Side-chain swaps in a helical minibinder against bacterial prephenate dehydratase

The starting design is a 70-residue minibinder of three helices, and the prediction cannot settle on where it sits on its target, a bacterial prephenate dehydratase. All structures here are computed, and each effect reflects how a predicted interface is rated, with nothing measured.

Target sequence: MAKKKKLSIAIQGIATSFHEVAALTYFNEPIDTIECLSFHRLCESLKNGEADYAVMAIENSIAGSILPNYFLLQEYHFSIIGELYLPIHMHLLTLPGVKLSEITTIESHPMAIRQCAEYLHALKNVEIRESDDTALSAKRVKEMKLKTTAAIANEHAAKKYGLQILEKRIETHKKNFTRFLVLTKRSHDKKESNKASLSFEVANEVGSLADALMTFKNNSINLTKIQSIPIIGKPSEYSIHIDVEWKRRKQYDDAMHQVLLQVKNLNVLGEYKKGKIEYK

Starting binder sequence: DEELYEFFELISEVLQLAAEIGDEEEAFEIQEKLMDILKELQNGERTLEEAIEAVRELLEEAEEIAEDHQ

Predicted starting complex, target first:
């Protein structure tokens, strides 16, 4: 008896991580996840065929670009087939029945701690501890039955580990989103796209960058991201990652024809449908 | 070098804020000012250091506009 093969999705992190939530949200079908210890391992699992797709965080609205992952995009040459924005909600999680006055330690990932700084600074007599993962902190509170430790993690971790949400939404900035890219080795249908991720090279000058950006603007192309990535072994040369959106395909095609003449080594990393930021 | 990294990071922040501005006309103006700075840098009318400072000022303008629409 053969089971229908599920899609295998490489992610960074463990169950209830934001990467797992992103994968489950994007792929509206049954999936199996491949939990990777690092983004490099995530890319290797896609390259060697262990995974059908990868979901990789690339930027956060508060913390900015995840620069190492732009290097990985340049190194591995995967196709970007989609994106999604995941709202990042952080809660103070404890064992059931614990009161805030009983908490002496709060534990989470350094990124989560930084994003909750105003809440944490208002607390007195509480030690802040860093961990490798928000979901791991929640798991530790549950499994070690830590009555005086709280974790900062998402609602999925609270549900999975049976923790109470002592304080909801303790992140300082409420408009907090992480953008994830969906990667594959496979080609896909580009005909319904309205967004692209591109790269090209600039030398020790910004002239060709300015020309390219003006060309996109003059063709009514919306620019949503630019990121420089140094080229190893070529000092003062940079690979430029740029994200662009269009209303009509012709606008994009016309812009690309012109930019091809203006920049060196123009590559299309992917053409896809742009994601939306949705609050729940 | 470090100045180029800073410059590109500032540009990215301006573009991100412009995308978050709800008024299309105001967002367009921010993007046009950015393009002017880049063109002046390309033409040698500004040094990289001057362009960085100009983009910082534009970022502050964009932040103020984004706050007014919240």
């Amino acid at each position: 008896m053969a089971k229908k093969k599920k899609l295998s999705i490489a992610i960074q992190g463990i169950a209830t991580s934001f990467h797992e939530v992103a994968a489950l949200t994007y792929f509206n079908e049954p999936i199996d996840t491949i939990e990777c210890l690092s983004f490099h391992r995530l890319c290797e699992s896609l390259k060697n065929g262990e995974a059908d797709y990868a979901v990789m965080a690339i930027e956060n609205s508060i913390a900015g670009s995840i620069l190492p992952n732009y290097f990985l995009l340049q190194e591995y040459h995967f196709s970007i087939i989609g994106e999604l924005y995941l709202p990042i909600h952080m809660h103070l999680l404890t064992l059931p029945g614990v009161k805030l006055s009983e908490i002496t330690t709060i534990e989470s990932h350094p990124m989560a701690i930084r994003q909750c700084a105003e809440y944490l600074h208002a607390l007195k007599n509480v030690e802040i501890r860093e961990s490798d993962d928000t979901a791991l902190s929640a798991k530790r509170v549950k499994e070690m039955k830590l009555k005086t430790t709280a974790a900062i993690a998402n609602e999925h971790a609270a549900k999975k580990y049976g923790l109470q949400i002592l304080e909801k939404r303790i992140e300082t900035h409420k408009k907090n989103f992480t953008r994830f890219l969906v990667l594959t080795k496979r080609s896909h249908d580009k005909k319904e796209s309205n967004k692209a991720s591109l790269s090209f090279e600039v030398a020790n000058e910004v002239g060709s960058l300015a020309d390219a950006l003006m060309t996109f603007k003059n063709n009514s192309i919306n620019l949503t991201k630019i990121q420089s990535i140094p080229i190893i072994g070529k000092p003062s040369e940079y690979s430029i990652h740029i994200d662009v959106e269009w209303k009509r395909r012709k606008q994009y095609d016309d812009a690309m024809h012109q930019v091809l003449l203006q920049v060196k080594n123009l590559n299309v990393l992917g053409e896809y449908k742009k994601g939306k930021i949705e609050y729940k | 070098d470090e100045e180029l990294y800073e410059f590109f990071e500032l540009i990215s922040e301006v573009l991100q804020l412009a995308a978050e501005i709800g008024d299309e006309e105001e967002a367009f103006e921010i993007q046009e000012k950015l393009m002017d700075i880049l063109k002046e840098l390309q033409n040698g009318e500004r040094t990289l250091e001057e362009a960085i400072e100009a983009v910082r000022e534009l970022l502050e303008e964009a932040e103020e506009i984004a706050e007014d629409h919240q």

Each mutant is made from and compared with the template, the best design up to that point. Swapped residues always belong to the binder.

The first mutant is F8->R/E32->L, in helices 1 and 2 respectively. With the starting design unplaced, neither old residue has a known partner. The mutant comes out behind in the prediction and is dropped. It cannot be placed reliably either, so there are no contacts to explain the loss or to divide it between the swaps.

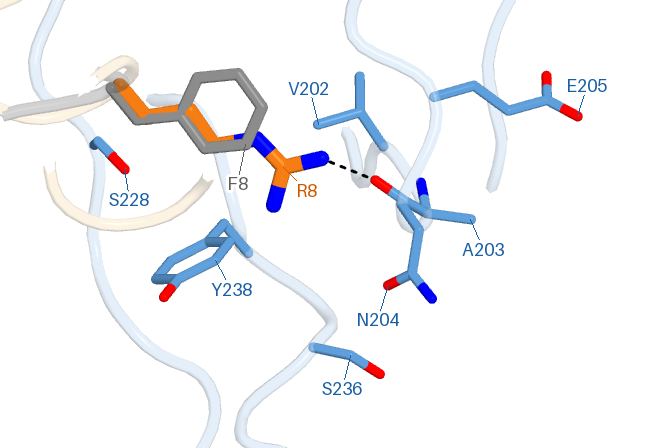
F8->R with the old binder laid onto the new pose, showing the old side chain in gray, the new one in orange and target residues, including N204, S228 and Y238, in blue. Here and below, any dashes link polar atoms that lie close in one sampled model; a bond that most other predictions lack is treated as absent in the text.

F8->I/H69->E pairs a different swap at position 8 with one near the end of helix 3, again at residues with no assignable contacts. This mutant is a far better predicted binder and becomes the template. The binder now has a defined position, with I8 nestled against target L209, I226, Q227 and S228, while E69 finds no consistent partner. A compact, branched side chain plausibly suits this largely nonpolar patch better than an aromatic ring, although neither swap is tested alone.

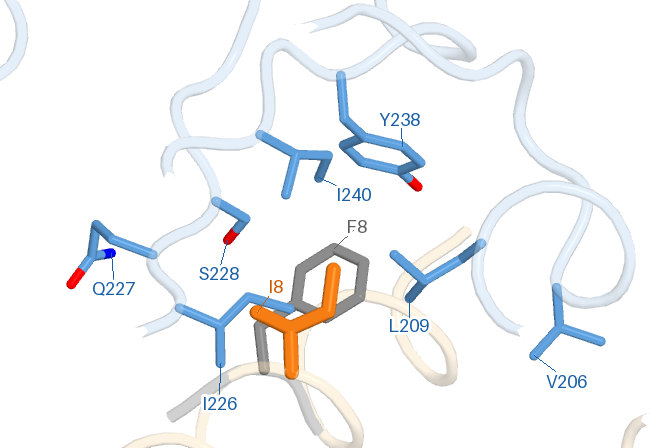
F8->I, with target L209, I226, Q227, S228 and I240.

L41->Y replaces a helix 2 leucine that rests against target V206. The swap is expected to reduce affinity greatly and is not kept. The binder loses its defined placement, probably because the space beside V206 cannot take a larger ring with a polar hydroxyl.

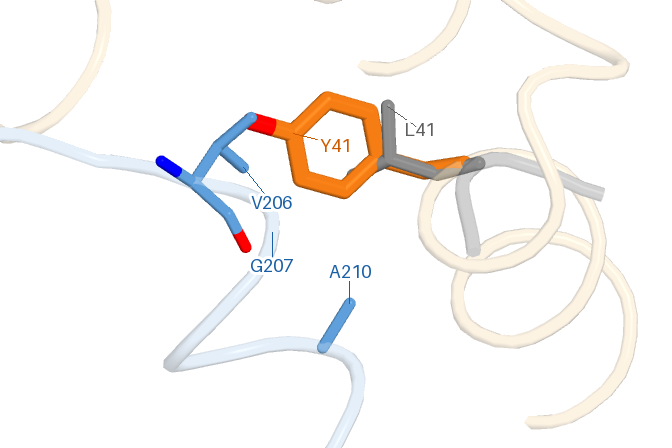
L41->Y laid onto the earlier design's pose, with target V206, G207 and A210.

In helix 1, E20->Q alters a glutamate that only grazes S61 in a target loop. The mutant comes out ahead in the prediction, and Q20 is carried forward. The glutamine lies against S61 and hydrogen bonds to its backbone. The two side chains are nearly the same size, but an amide can donate a hydrogen bond to a backbone carbonyl where a carboxylate cannot, which may account for the gain.

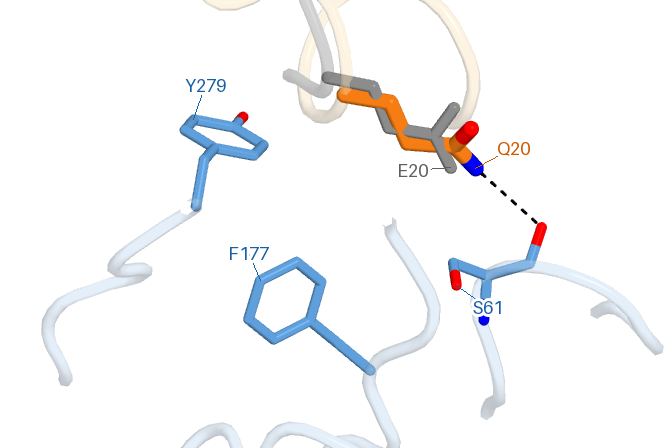
E20->Q, with target S61, F177 and Y279.

One turn back along the helix, Q16->L exchanges a glutamine that hydrogen bonds to the backbone of target N60 and S61. This is predicted to destabilize the complex severely, so the template stands. The model can no longer dock the binder with any certainty. Leucine has no polar group to offer the loop backbone, which suggests that these hydrogen bonds help hold helix 1 in place.

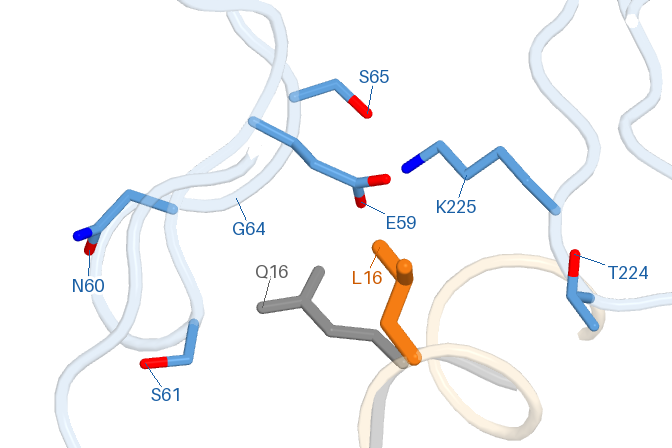
Q16->L laid onto the earlier design's pose, with target N60, S61, G64 and K225.

A19->I enlarges a helix 1 alanine whose own backbone hydrogen bonds to target Y279. The result is a much poorer predicted binder, and it is set aside. The bond to Y279 is gone, and I19 only brushes target T224 and I277. The added bulk may hold the helix away from Y279 without finding a pocket to fill in return.

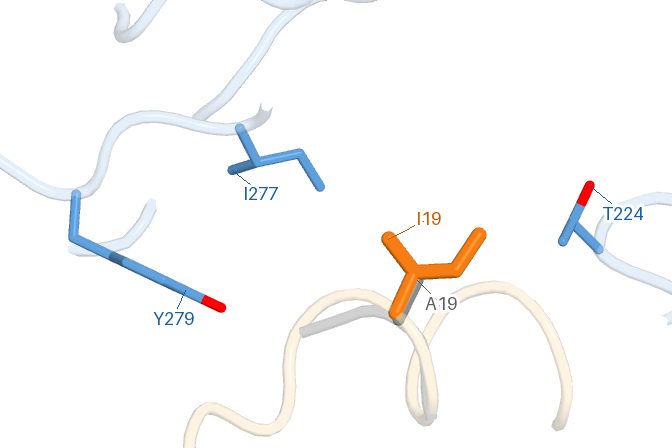
A19->I, with target T224, I277 and Y279.

Q16->L/E32->D combines the leucine at position 16 with a shorter acid in helix 2. In the template, Q16 bonds to the backbone of target N60 and S61, and E32 forms a salt bridge with target K217. The pair falls far behind in the prediction and is discarded. Again the binder has no dependable position. Since Q16->L does as much by itself, this mutant says little about the aspartate.

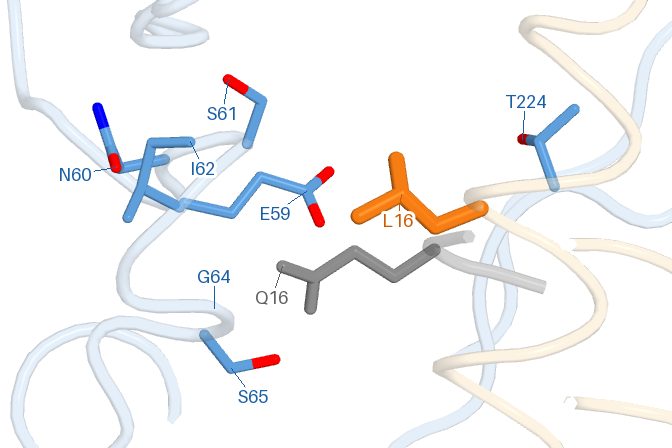
Q16->L in the double mutant, with target N60, S61, I62 and G64.

E32->D on its own shortens the partner of target K217 by one methylene. It is expected to reduce affinity, and the glutamate stays. D32 still forms the salt bridge, so the cost is not a lost contact. The shorter side chain may reach the lysine with poorer geometry, and aspartate is also generally less favorable in a helix.

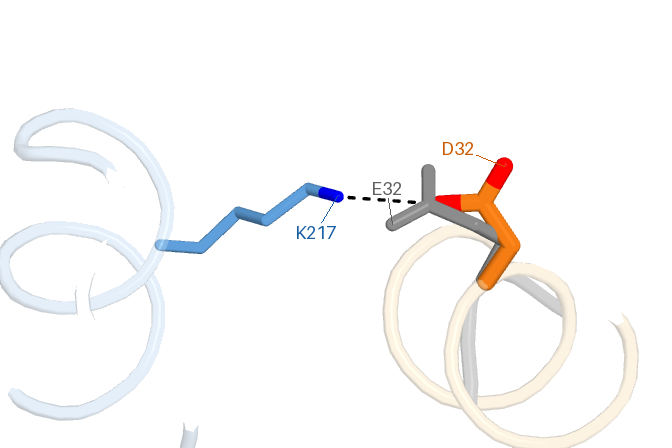
E32->D, with target K217.

Farther along helix 2, L38->M changes a leucine that lies against L213 and M214 of a target helix. The swap is predicted to destabilize the complex and is not adopted. M38 touches target A210 and L213 but no longer M214, and binder M35 loses its contact with target L223. The flexible, unbranched side chain seems to settle differently and to loosen the neighboring packing.

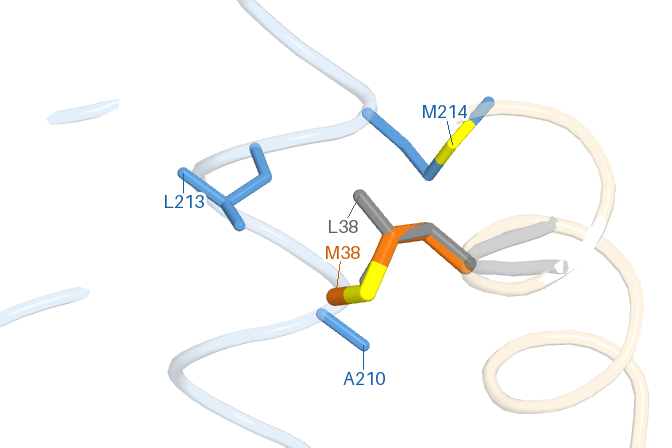
L38->M, with target A210, L213 and M214.

F7->M/E32->K replaces a helix 1 phenylalanine in contact with target V206 and reverses the charge that pairs with target K217. This is a far poorer predicted binder, and neither swap is retained. Both new side chains lack a lasting hold on the target. Methionine gives up the ring's broad surface, and lysine would be expected to repel K217, but their shares of the loss cannot be separated.

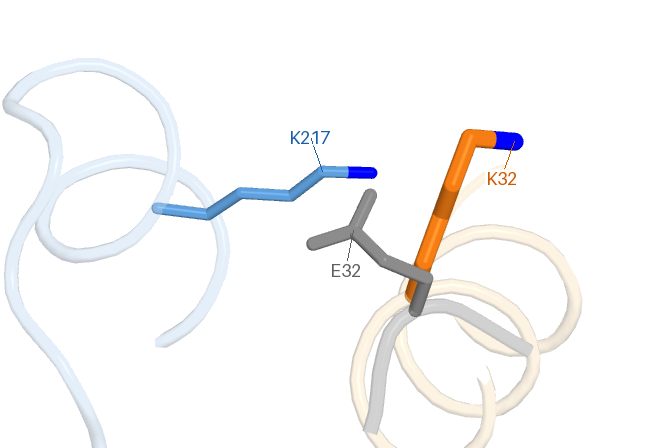
E32->K, with target K217.

D1->H/I8->L changes the N-terminal residue, which lies against target N204, and the isoleucine seated on target L209, I226 and S228. The mutant comes out well behind in the prediction, leaving the template as it is. The contacts do not explain this: H1 stays against N204 and adds a hydrogen bond to it, while L8 keeps the same partners and also reaches target I240. Either the lost N-terminal acid or the altered branching at position 8 could be responsible.

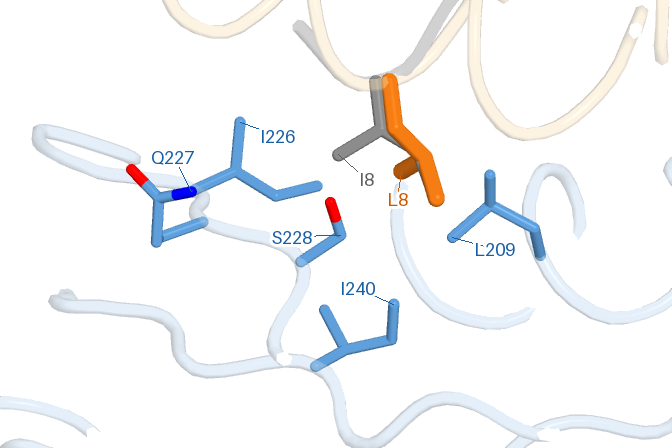
I8->L, with target L209, I226, S228 and I240.

In helix 3, L48->V trims a leucine that touches target V206. The swap is expected to enhance affinity and joins the template. V48 still meets V206, and the contacts that change lie in helix 1. Binder L4 gains target L209 and binder I8 gains target I240, while hydrogen bonds from binder S12 to target K225 and from binder Q16 to the target N60 backbone disappear. The smaller side chain may let the bundle seat its nonpolar face more closely, outweighing the polar losses.

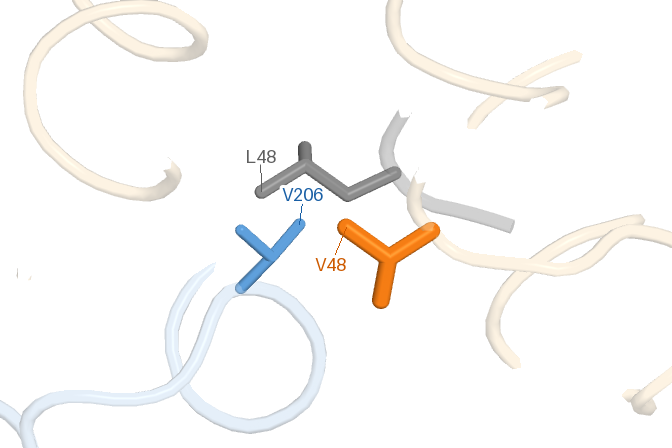
L48->V, with target V206.

L4->V makes the same substitution near the start of helix 1, where the leucine contacts target N204, V206 and L209. This mutant is a poorer predicted binder, so L4 remains. V4 touches target N204, E205 and V206 but falls short of L209, and binder I8 loses target I240. Both lost contacts had appeared with L48->V, which supports the idea that this deeper packing matters.

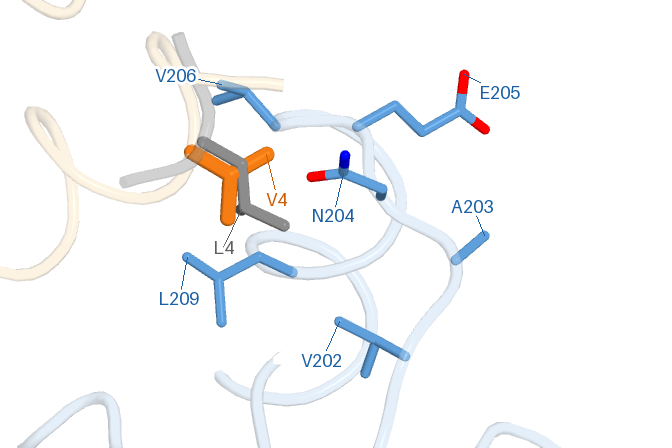
L4->V, with target N204, E205, V206 and L209.

F7->L removes the aromatic ring that covers target V206 and L209. The change is predicted to destabilize the complex strongly and is not carried forward. L7 has no persistent contact with the target. Binder I8 also parts from target I240 and binder L38 from target M214, although binder Q20 picks up target F177. Neither leucine here nor methionine earlier holds on to V206, so the size and shape of the ring appear to be needed.

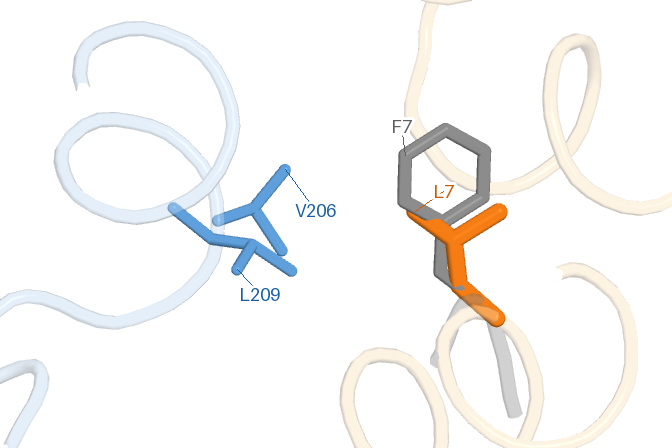
F7->L, with target V206 and L209.

Q31->K places a positive charge in helix 2, where the glutamine makes only glancing contact with target N222. The mutant comes out ahead in the prediction and becomes the template. K31 hydrogen bonds to N222 and to the backbone of target L223. The longer side chain probably brings its ammonium group within reach of oxygen atoms that the glutamine does not engage.

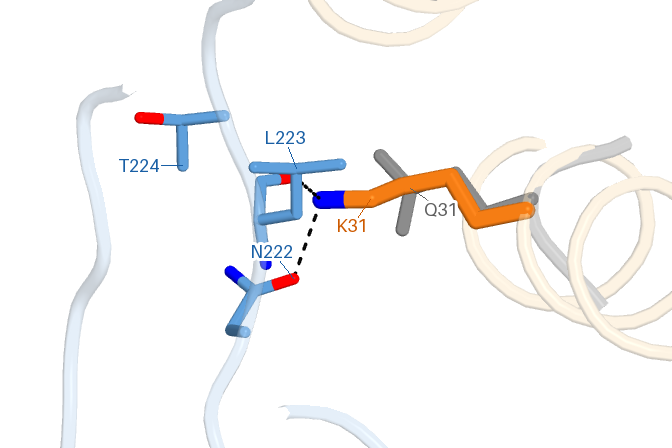
Q31->K, with target N222, L223 and T224.

L38->I swaps the leucine on target L213 and M214 for its isomer. Predicted affinity is essentially unchanged, and the template keeps L38. I38 preserves both contacts and adds target A210, while binder M35 gains target L213. The extra contacts bring no evident benefit. Together with the methionine result, this suggests that either branched side chain serves here, perhaps because both stay in touch with M214.

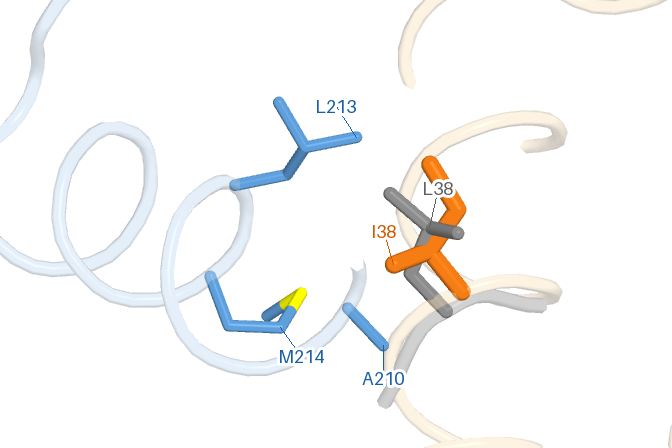
L38->I, with target A210, L213 and M214.

The best design overall is the Q31->K mutant, which carries F8->I/E20->Q/Q31->K/L48->V/H69->E relative to the start. It is a far better predicted binder than the starting design, and its interface is modelled with confidence.

Final binder sequence: DEELYEFIELISEVLQLAAQIGDEEEAFEIKEKLMDILKELQNGERTVEEAIEAVRELLEEAEEIAEDEQ

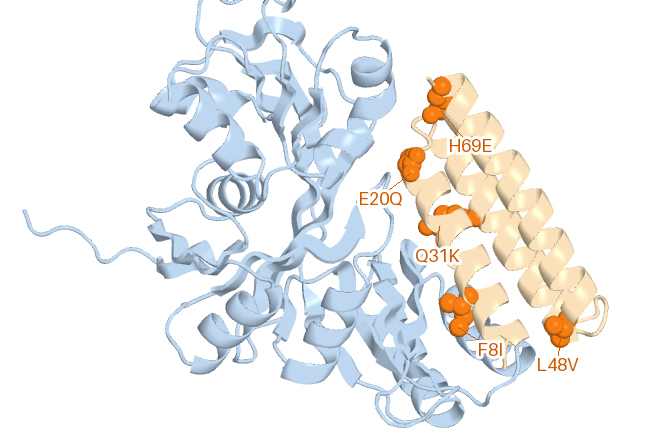
The whole final complex, with the target in pale blue, the binder in pale orange and the side chains that differ from the start as orange spheres.

Against this target, the predictions favor a closely fitted nonpolar face over target V206, L209, I226 and I240. On the binder, that means the reach of leucine at position 4, an aromatic ring at 7, isoleucine at 8 (though it is never changed alone) and a small valine at 48. Leucine is preferred to tyrosine at 41, and leucine or isoleucine at 38 suits target L213 and M214. Binder I11, L15 and M35 extend the packing along target L223 to I226, but they are not varied.

Around this core, the predictions favor polar side chains long enough to reach their partners: glutamines at binder 16 and 20 for the backbone of the target S61 loop, lysine at 31 for target N222 and L223, and glutamate at 32 for target K217. The final model also links binder D1, S12, Q42 and E69 to target S236, I226, D211 and K175, respectively, though their individual worth is unknown. The changes to avoid, on the computed evidence, are added bulk at binder 19 or 41, smaller side chains at 4 or 7, a nonpolar residue at 16, methionine at 38, and a shortened acid or probably a positive charge at 32.